The target is the guanine nucleotide exchange factor MSS4 homolog from Schizosaccharomyces, possibly one domain of the full protein.

Target sequence: MSNLRIVCQHCPSVVFNNKRPDVVKRPTMSAMLHSETQEDLETDDFFLLKDPFAFDNVSVSKPLANNYKLLACADCEKGPLGYYDSKNNEYLLLCSLEKN

Starting binder: DRRRRRRRELARILRNLDAFLDFEPLGPPRPPRPRSPARLLEQQVNGFVMLYRILSPESRELMVEFLERHEDPAVVREFYREIRRRQ

The predicted pose of the binder on its target:
Amino acid sequence: MSNLRIVCQHCPSVVFNNKRPDVVKRPTMSAMLHSETQEDLETDDFFLLKDPFAFDNVSVSKPLANNYKLLACADCEKGPLGYYDSKNNEYLLLCSLEKN
Amino acid sequence: DRRRRRRRELARILRNLDAFLDFEPLGPPRPPRPRSPARLLEQQVNGFVMLYRILSPESRELMVEFLERHEDPAVVREFYREIRRRQ
Repeated sequence: MSNLRIVCQHCPSVVFNNKRPDVVKRPTMSAMLHSETQEDLETDDFFLLKDPFAFDNVSVSKPLANNYKLLACADCEKGPLGYYDSKNNEYLLLCSLEKN
Repeated sequence: DRRRRRRRELARILRNLDAFLDFEPLGPPRPPRPRSPARLLEQQVNGFVMLYRILSPESRELMVEFLERHEDPAVVREFYREIRRRQ
């Protein structure tokens, strides 16, 4: 099983460097926000994590109106990196972040 | 009717605004960051930039109209500096 390494697109921070998580299909950022989003955020492929300690440098927002939370880089607070589904305890990283 | 649609869109954007402005690290507790004016400005700008990146062009226009009308000119100036830097 290979490792996955994701670096923040805005600073040198390593967001995730651990065993490669399963990839799942979940609502897009657009569906989660009930708003149209940019095309690069219209993917439904996510790395699924359930343990917040598996991340190297991720932060979560206060709850959105629908009780999801945004994920951002913990060092620079830029993103989005994906979202957290509190109902199912799922941290969902956009697979598009792997592009390097 | 067009004004009513725009007001509803703005209300949706505003309901989520606080989520873009305040983040907490996952994992072990970290020392809290200082609440200096410079830090608070950075925090606000980063939130608005993230929201801008997420939103469609039409929603961006609504967000920017709100930002220009209601936020400190320093926040507005730094917001524009940040989004221009990426072009």

Every structure and binding effect described here was computed, and none has been measured in a laboratory.

## Candidate 1: P28K/M50V

P28 sat in the binder's first long loop, against target F53. M50, in helix 2, lay across target K78, G79 and P80. With the starting design as the baseline, P28K/M50V was predicted to raise affinity for the target, and both mutations were carried into the template. K28 held no lasting contact, and V50 only grazed target L70, E77 and K78. Elsewhere, binder R12 moved against target H34, while D22 lost its salt bridge with target K62. These contacts do not account for the gain, and the two mutations were not separated.

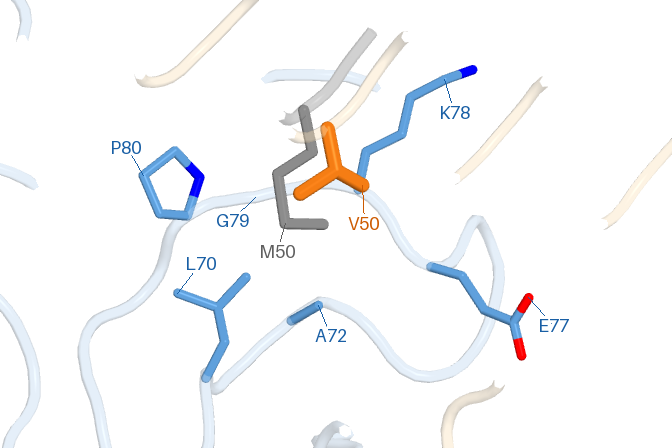
M50V in close-up, with the old side chain in gray, the new one in orange and target residues L70, A72, E77, K78, G79 and P80 in blue. Throughout, dashed lines are the polar contacts of just the one model drawn; the discussion ignores those that don't recur across predictions.

## Candidate 2: E9D/E24D

Both mutations shortened an acidic side chain by one carbon and kept its charge. E9, in helix 1, hydrogen-bonded to target S35. E24, in the loop after that helix, paired backbone to backbone with target V60. Adding E9D/E24D was expected to make binding much weaker, so the template stayed as it was. The model found no placement it could trust, which leaves no new contacts to read. Nothing in the old contacts explains so large a drop from so small a change.

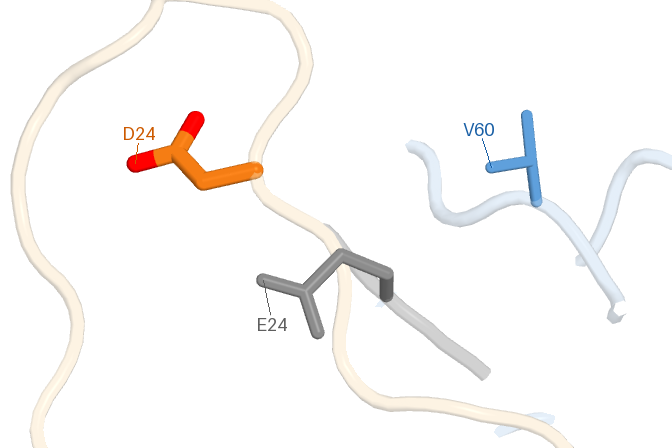
E24D beside target V60, with the variant laid onto the earlier design's pose.

## Candidate 3: I13P/R33Y

I13 lay in helix 1 and only brushed target S35. R33, in the long loop, formed a salt bridge with target E77. Predicted binding with I13P/R33Y went down steeply, and the template was kept. Again no reliable pose emerged. Proline tends to break a helix, so I13P may have disturbed helix 1; tyrosine also cannot replace arginine's charge opposite E77. The pair does not show which mattered more.

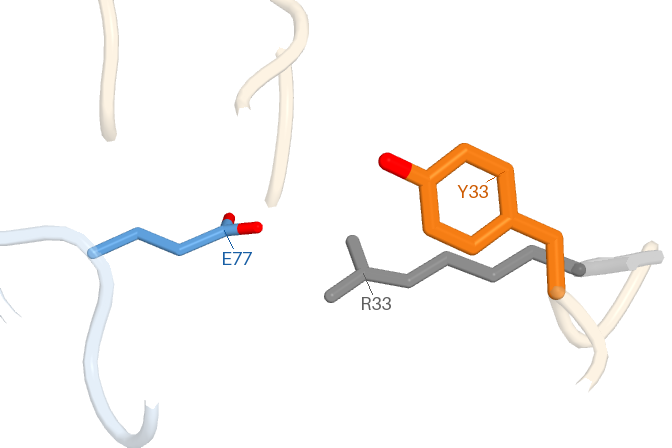
R33Y in close-up, with target residue E77.

## Candidate 4: A19P/D22Q

A19, near the end of helix 1, paired through its backbone with target K62 and rested on K62 and L64. D22, just beyond the helix, sat near target E77, acid facing acid. In silico, the A19P/D22Q variant's affinity declined sharply relative to the template, which was retained. The binder shifted on the target, and neither new residue kept a contact. R12 and N16 also lost their hold on target H34 and L33. Proline has no backbone NH to offer and fits poorly in a helix, a likely part of the problem, though D22Q was never tested alone.

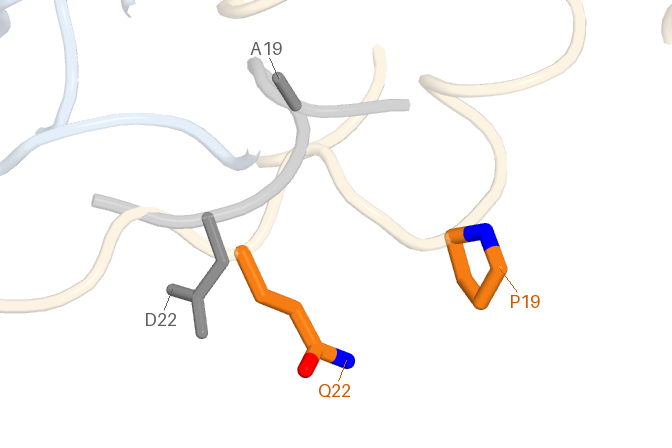
A19P and D22Q, with the old binder laid onto the new pose and no target residue close enough to be drawn.

## Candidate 5: L26A/R30E

L26 filled a greasy pocket formed by target P52, F55, V58, V60 and Y91, and its backbone paired with V58. R30, further along the same loop, lightly touched target A74. Measured against the template, L26A/R30E was predicted to lower affinity by a wide margin, and neither mutation was kept. A26 retained the backbone pairing but reached only V58, while E30 touched nothing. The likeliest reason is the loss of leucine's nonpolar bulk from the pocket, although the charge reversal at position 30 may have contributed.

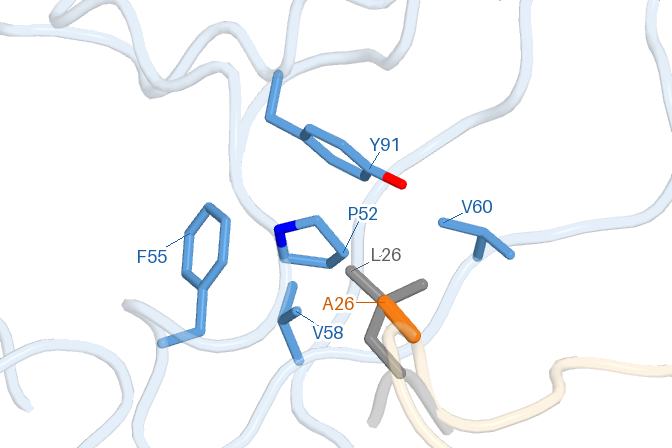
L26A in close-up, with target residues P52, F55, V58, V60 and Y91.

## Candidate 6: P32K/Q43A

Neither residue touched the target: P32 was in the long loop and Q43 in helix 2. Adding P32K/Q43A was expected to make binding tighter, and both mutations joined the template. K32 and A43 still made no contact of their own. The changes appeared in helix 1, where N16 hydrogen-bonded to the backbone of target A65 and R15 settled on the same residue. The contacts offer no direct explanation; an indirect effect on the binder's fold or overall charge is possible.

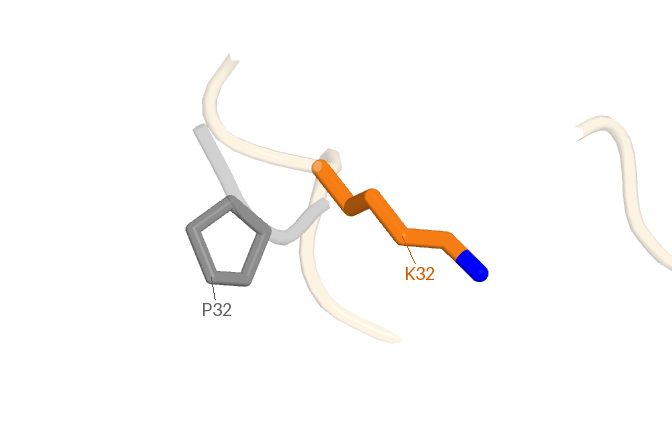
P32K, with the old binder laid onto the new pose and no target residue close enough to be drawn.

## Candidate 7: R30K/E82T

By this point, R30 hydrogen-bonded to target N57 and formed a salt bridge with target D75. E82, in helix 4, only skimmed target K78. Predicted binding with R30K/E82T stayed put, and the template was not changed. K30 made the same two contacts as the arginine, while T82 made none. The result fits a need for positive charge opposite D75 that either basic residue can meet.

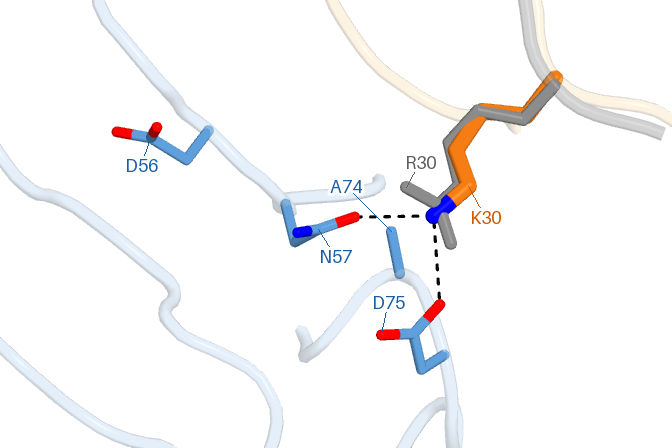
R30K in close-up, with target residues D56, N57, A74 and D75.

## Candidate 8: F20V/L21A

F20, in helix 1, lay against target L70; its neighbor L21 faced away from the target. In silico, the F20V/L21A variant's affinity improved over the template, and both mutations were carried forward. V20 made only light contact with target S61, L64 and L70, and A21 made none. Meanwhile F23 gained contact with L70 and A19 with L64, though R39 gave up a salt bridge with target E77. Smaller side chains may have let the neighboring residues settle more closely, but the pair does not show which mutation helped.

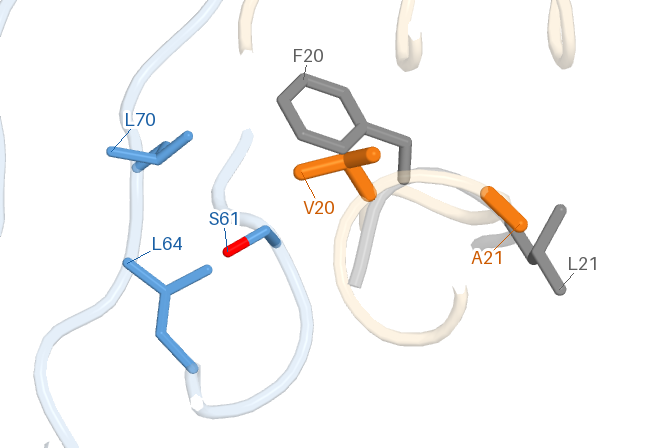
F20V and L21A in close-up, with target residues S61, L64 and L70.

## Candidate 9: G47E/V49M

G47 and V49 were both in helix 2, and neither reached the target. Compared with the template, G47E/V49M was predicted to raise affinity, and it became the new template. E47 now lay alongside target E77, while M49 still touched nothing. A43 also reached E77, V50 reached L70, and the backbone of I54 hydrogen-bonded to target H34. Since an acid beside an acid is no obvious attraction, the benefit may instead come from replacing glycine, which is flexible and tends to loosen a helix.

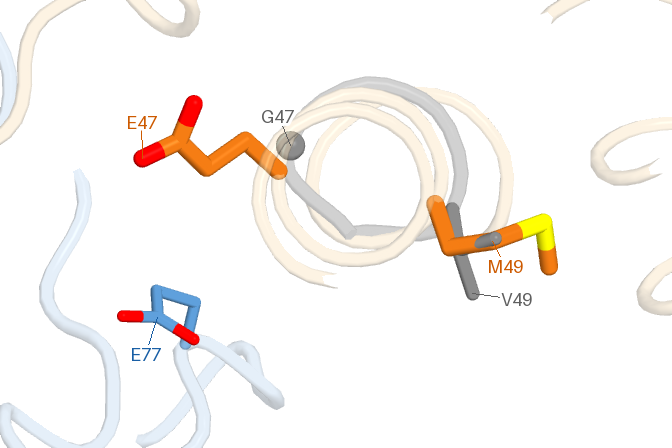
G47E and V49M in close-up, with target residue E77.

## Candidate 10: L40K/E58L

L40, in helix 2, and E58, in helix 3, both lay away from the target. Adding L40K/E58L was expected to make binding no different, so the template stood. Neither K40 nor L58 found a contact. That is consistent with two positions outside the interface.

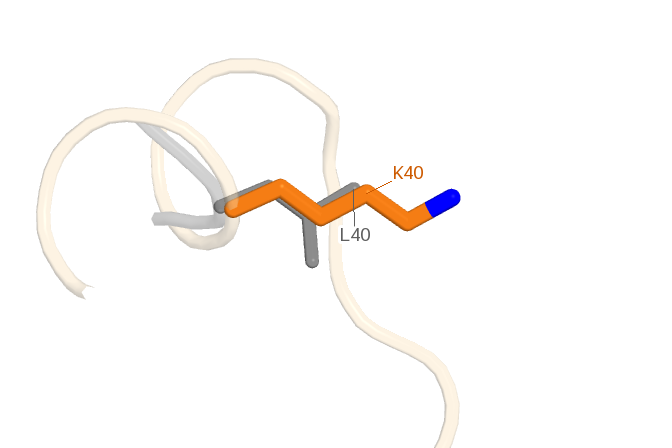
L40K in close-up, with no target residue close enough to be drawn.

## Candidate 11: E24A/L51I

E24 still paired backbone to backbone with target V60. L51, in helix 2, rested against target L33. Predicted binding with E24A/L51I went down, and the template was retained. A24 preserved the backbone pairing, but I51 left L33 and only grazed target L64 and L70. R12, F23 and A43 each lost a contact as well. The altered side-chain shape at position 51 is the likelier cause, though the pair cannot prove it.

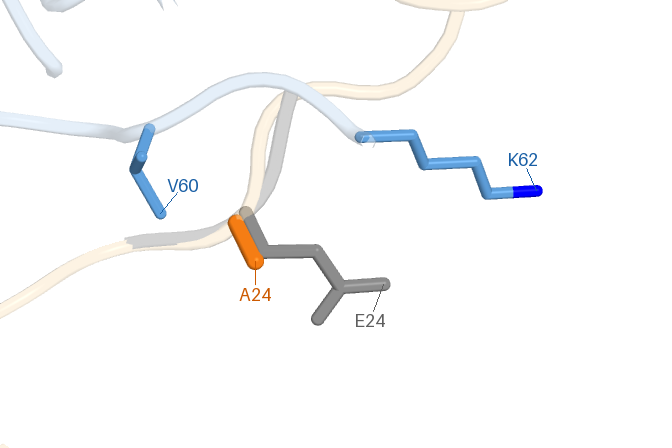
E24A in close-up, with target residues V60 and K62.

## Candidate 12: G27F/R33K

G27, next to the buried L26, passed close to target P52 and F53. R33 now made only slight contact with target D75. In silico, the G27F/R33K variant's affinity declined greatly relative to the template, which was kept. F27 did gain contact with F53, but the whole binder shifted, R12, R15 and N16 left target A65, and K33 touched nothing. The bulky ring may have cost more in fit than its new aromatic contact returned.

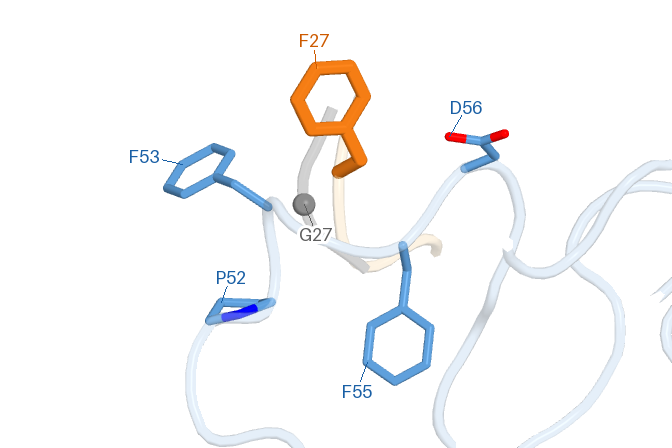
G27F in close-up, with target residues P52, F53, F55 and D56.

## Candidate 13: R5E/R12I

Both residues were in helix 1. R5 made no contact, while R12 lay on target A65. Relative to the template, R5E/R12I was predicted to keep affinity at baseline, and the template did not change. E5 ended up near target E36, a mild mismatch of like charges, and I12 only skimmed A65. Arginine's charge at position 12 had no acidic partner to lose.

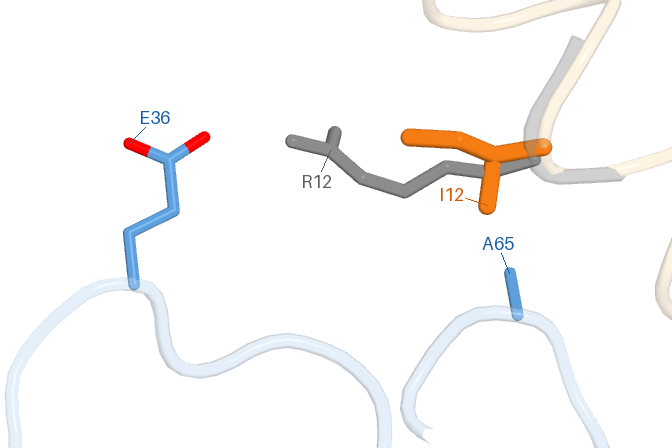
R12I in close-up, with target residues E36 and A65.

## Candidate 14: F23E/E47H

F23, in the loop after helix 1, was buried among target S59, V60, S61, L70 and A72. E47 lay beside target E77. Adding F23E/E47H was expected to make binding much weaker, and the template stayed in place. No dependable pose was found. A charged glutamate is poorly suited to the largely nonpolar site that held the phenylalanine ring, which probably hurt, but E47H was changed at the same time.

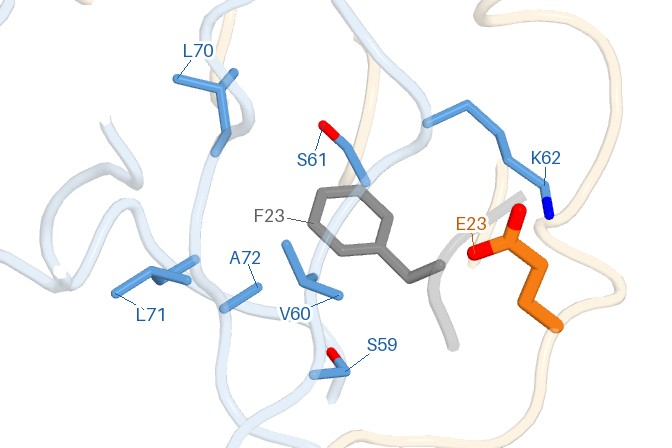
F23E, with the variant laid onto the earlier design's pose beside target residues S59, V60, S61, K62, L70, L71 and A72.

## Candidate 15: N46L/R53V

N46, in helix 2, hydrogen-bonded to the backbone of target C76 and touched E77 and K78. R53, at the far end of that helix, hydrogen-bonded to the backbone of target G79. Predicted binding with N46L/R53V went down, and neither mutation was adopted. L46 kept only K78, and V53 rested on target P80. Nonpolar side chains cannot form the two lost hydrogen bonds, which probably explains the decline.

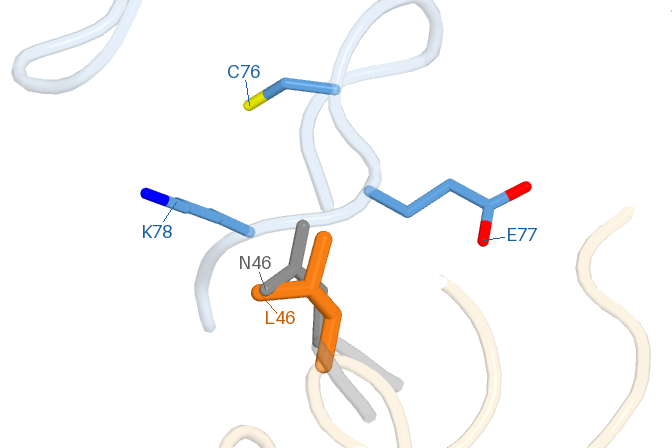
N46L in close-up, with target residues C76, E77 and K78.

## Candidate 16: R39E/I54Y

R39, in helix 2, hydrogen-bonded to the backbone of target D75 and formed a salt bridge with E77. I54 sat among target M29, L33, L70 and P80, with its backbone bonded to H34. In silico, the R39E/I54Y variant's affinity fell far below the template's, and the template was kept. E39 lost both contacts. Y54 lost L70 but gained S30, so it was still well engaged. Placing a negative charge near acidic D75 and E77 is the more likely fault, though the tyrosine cannot be cleared.

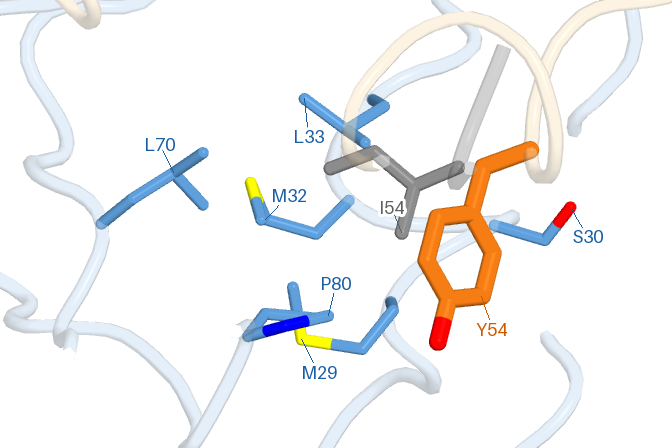
I54Y in close-up, with target residues M29, S30, M32, L33, L70 and P80.

## Candidate 17: R35K/L51M

R35, in the long loop, formed a salt bridge with target E77, and L51 rested on target L33. Set against the template, R35K/L51M was predicted to lower affinity, so the template remained. K35 did not recover the salt bridge, while M51 still touched L33. N46 also exchanged its bond to the backbone of C76 for one to that of E77. The lost charge pairing is a plausible cause, but not an isolated one.

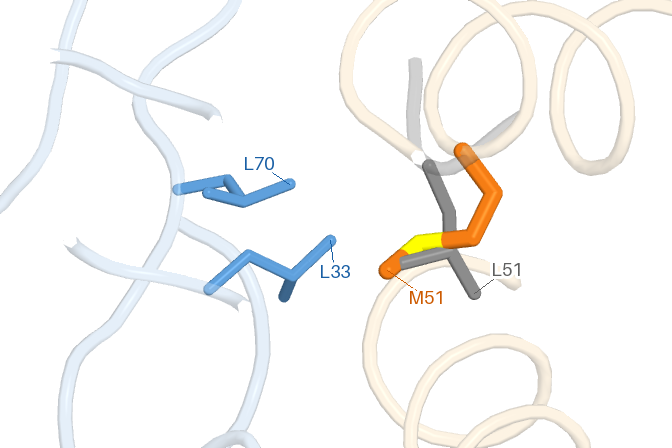
L51M in close-up, with target residues L33 and L70.

## Candidate 18: N46H/L51E

This candidate changed two helix 2 contacts together: N46, at target C76, E77 and K78, and L51, at target L33. Adding N46H/L51E was expected to make binding much weaker, and the template was retained. Neither H46 nor E51 held any contact, and A43, E47 and V50 lost theirs too. A charged glutamate is a poor match for nonpolar L33, which may account for part of the loss.

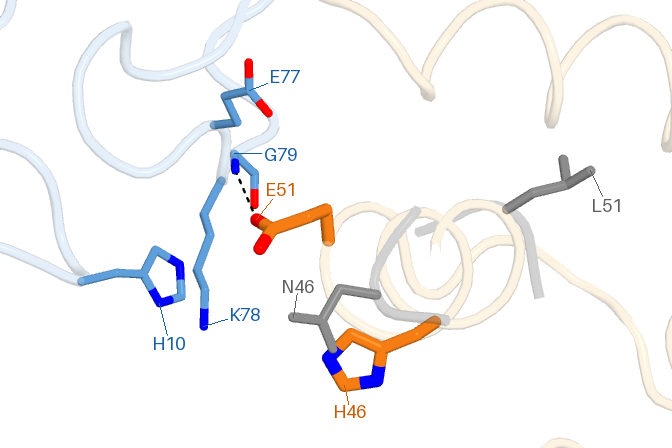
N46H and L51E, with the old binder laid onto the new pose beside target residues H10, E77, K78 and G79.

## Candidate 19: R12I/E24Q

R12 lay on target A65, and E24 paired through its backbone with target V60. Predicted binding with R12I/E24Q stayed level, leaving the template unchanged. I12 made lighter contact with A65, and Q24 kept the backbone pairing. Side-chain charge therefore seemed to matter little at either position.

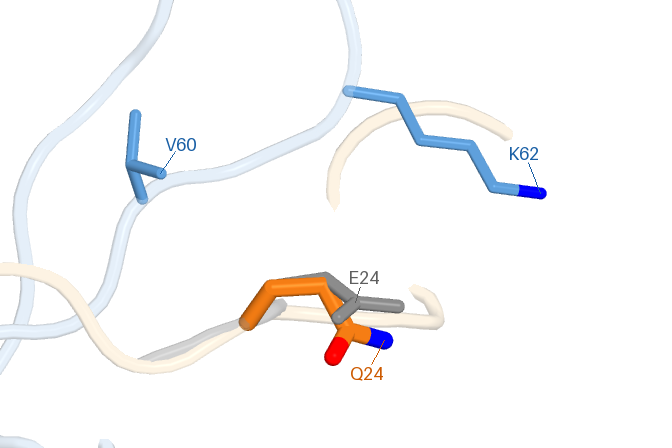
E24Q in close-up, with target residues V60 and K62.

## The best design and what the target wants

The best design was candidate 9, which carries P28K, M50V, P32K, Q43A, F20V, L21A, G47E and V49M. Its predicted affinity was far better than the starting design's.

Final binder: DRRRRRRRELARILRNLDAVADFEPLGKPRPKRPRSPARLLEAQVNEFMVLYRILSPESRELMVEFLERHEDPAVVREFYREIRRRQ

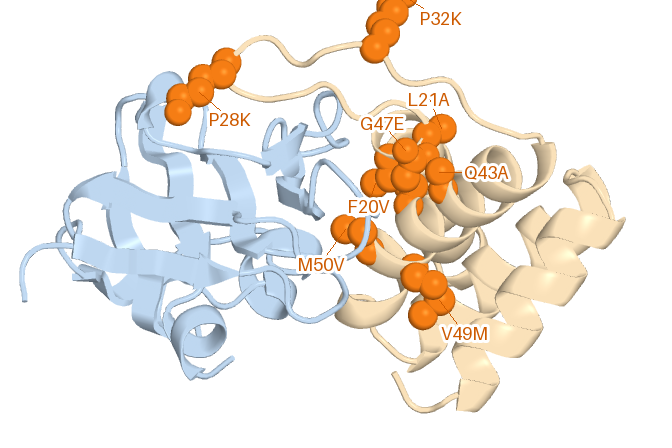
The whole final complex, with the target in pale blue, the binder in pale orange and the side chains that differ from the start as orange spheres.

The predictions favor a binder that fills the target's nonpolar surfaces and brings positive charge to its acidic edge. L26 fills the pocket around P52, F55, V58 and Y91, and F23 covers V60, L70 and A72. Both positions appear to want a large nonpolar side chain. In helix 2, L51 meets L33, and I54 meets M29, L33, L70 and P80. Isoleucine, methionine and glutamate at position 51 all came in weaker candidates, so leucine is the safest choice there.

Near D75 and E77, the predictions favor basic residues at 30, 35 and 39. Lysine served as well as arginine at 30, but perhaps not at 35. N46 and R53 are best kept polar, for their hydrogen bonds to the backbones of C76 and G79.

Proline inside helix 1, bulk at G27 and acidic residues at 23, 30, 39 or 51 are best avoided, though each was tested only alongside another mutation. Positions 5, 12, 40, 58 and 82 look more forgiving. Position 24 accepted glutamine, but alanine and aspartate there came in weaker pairs, so its tolerance remains uncertain.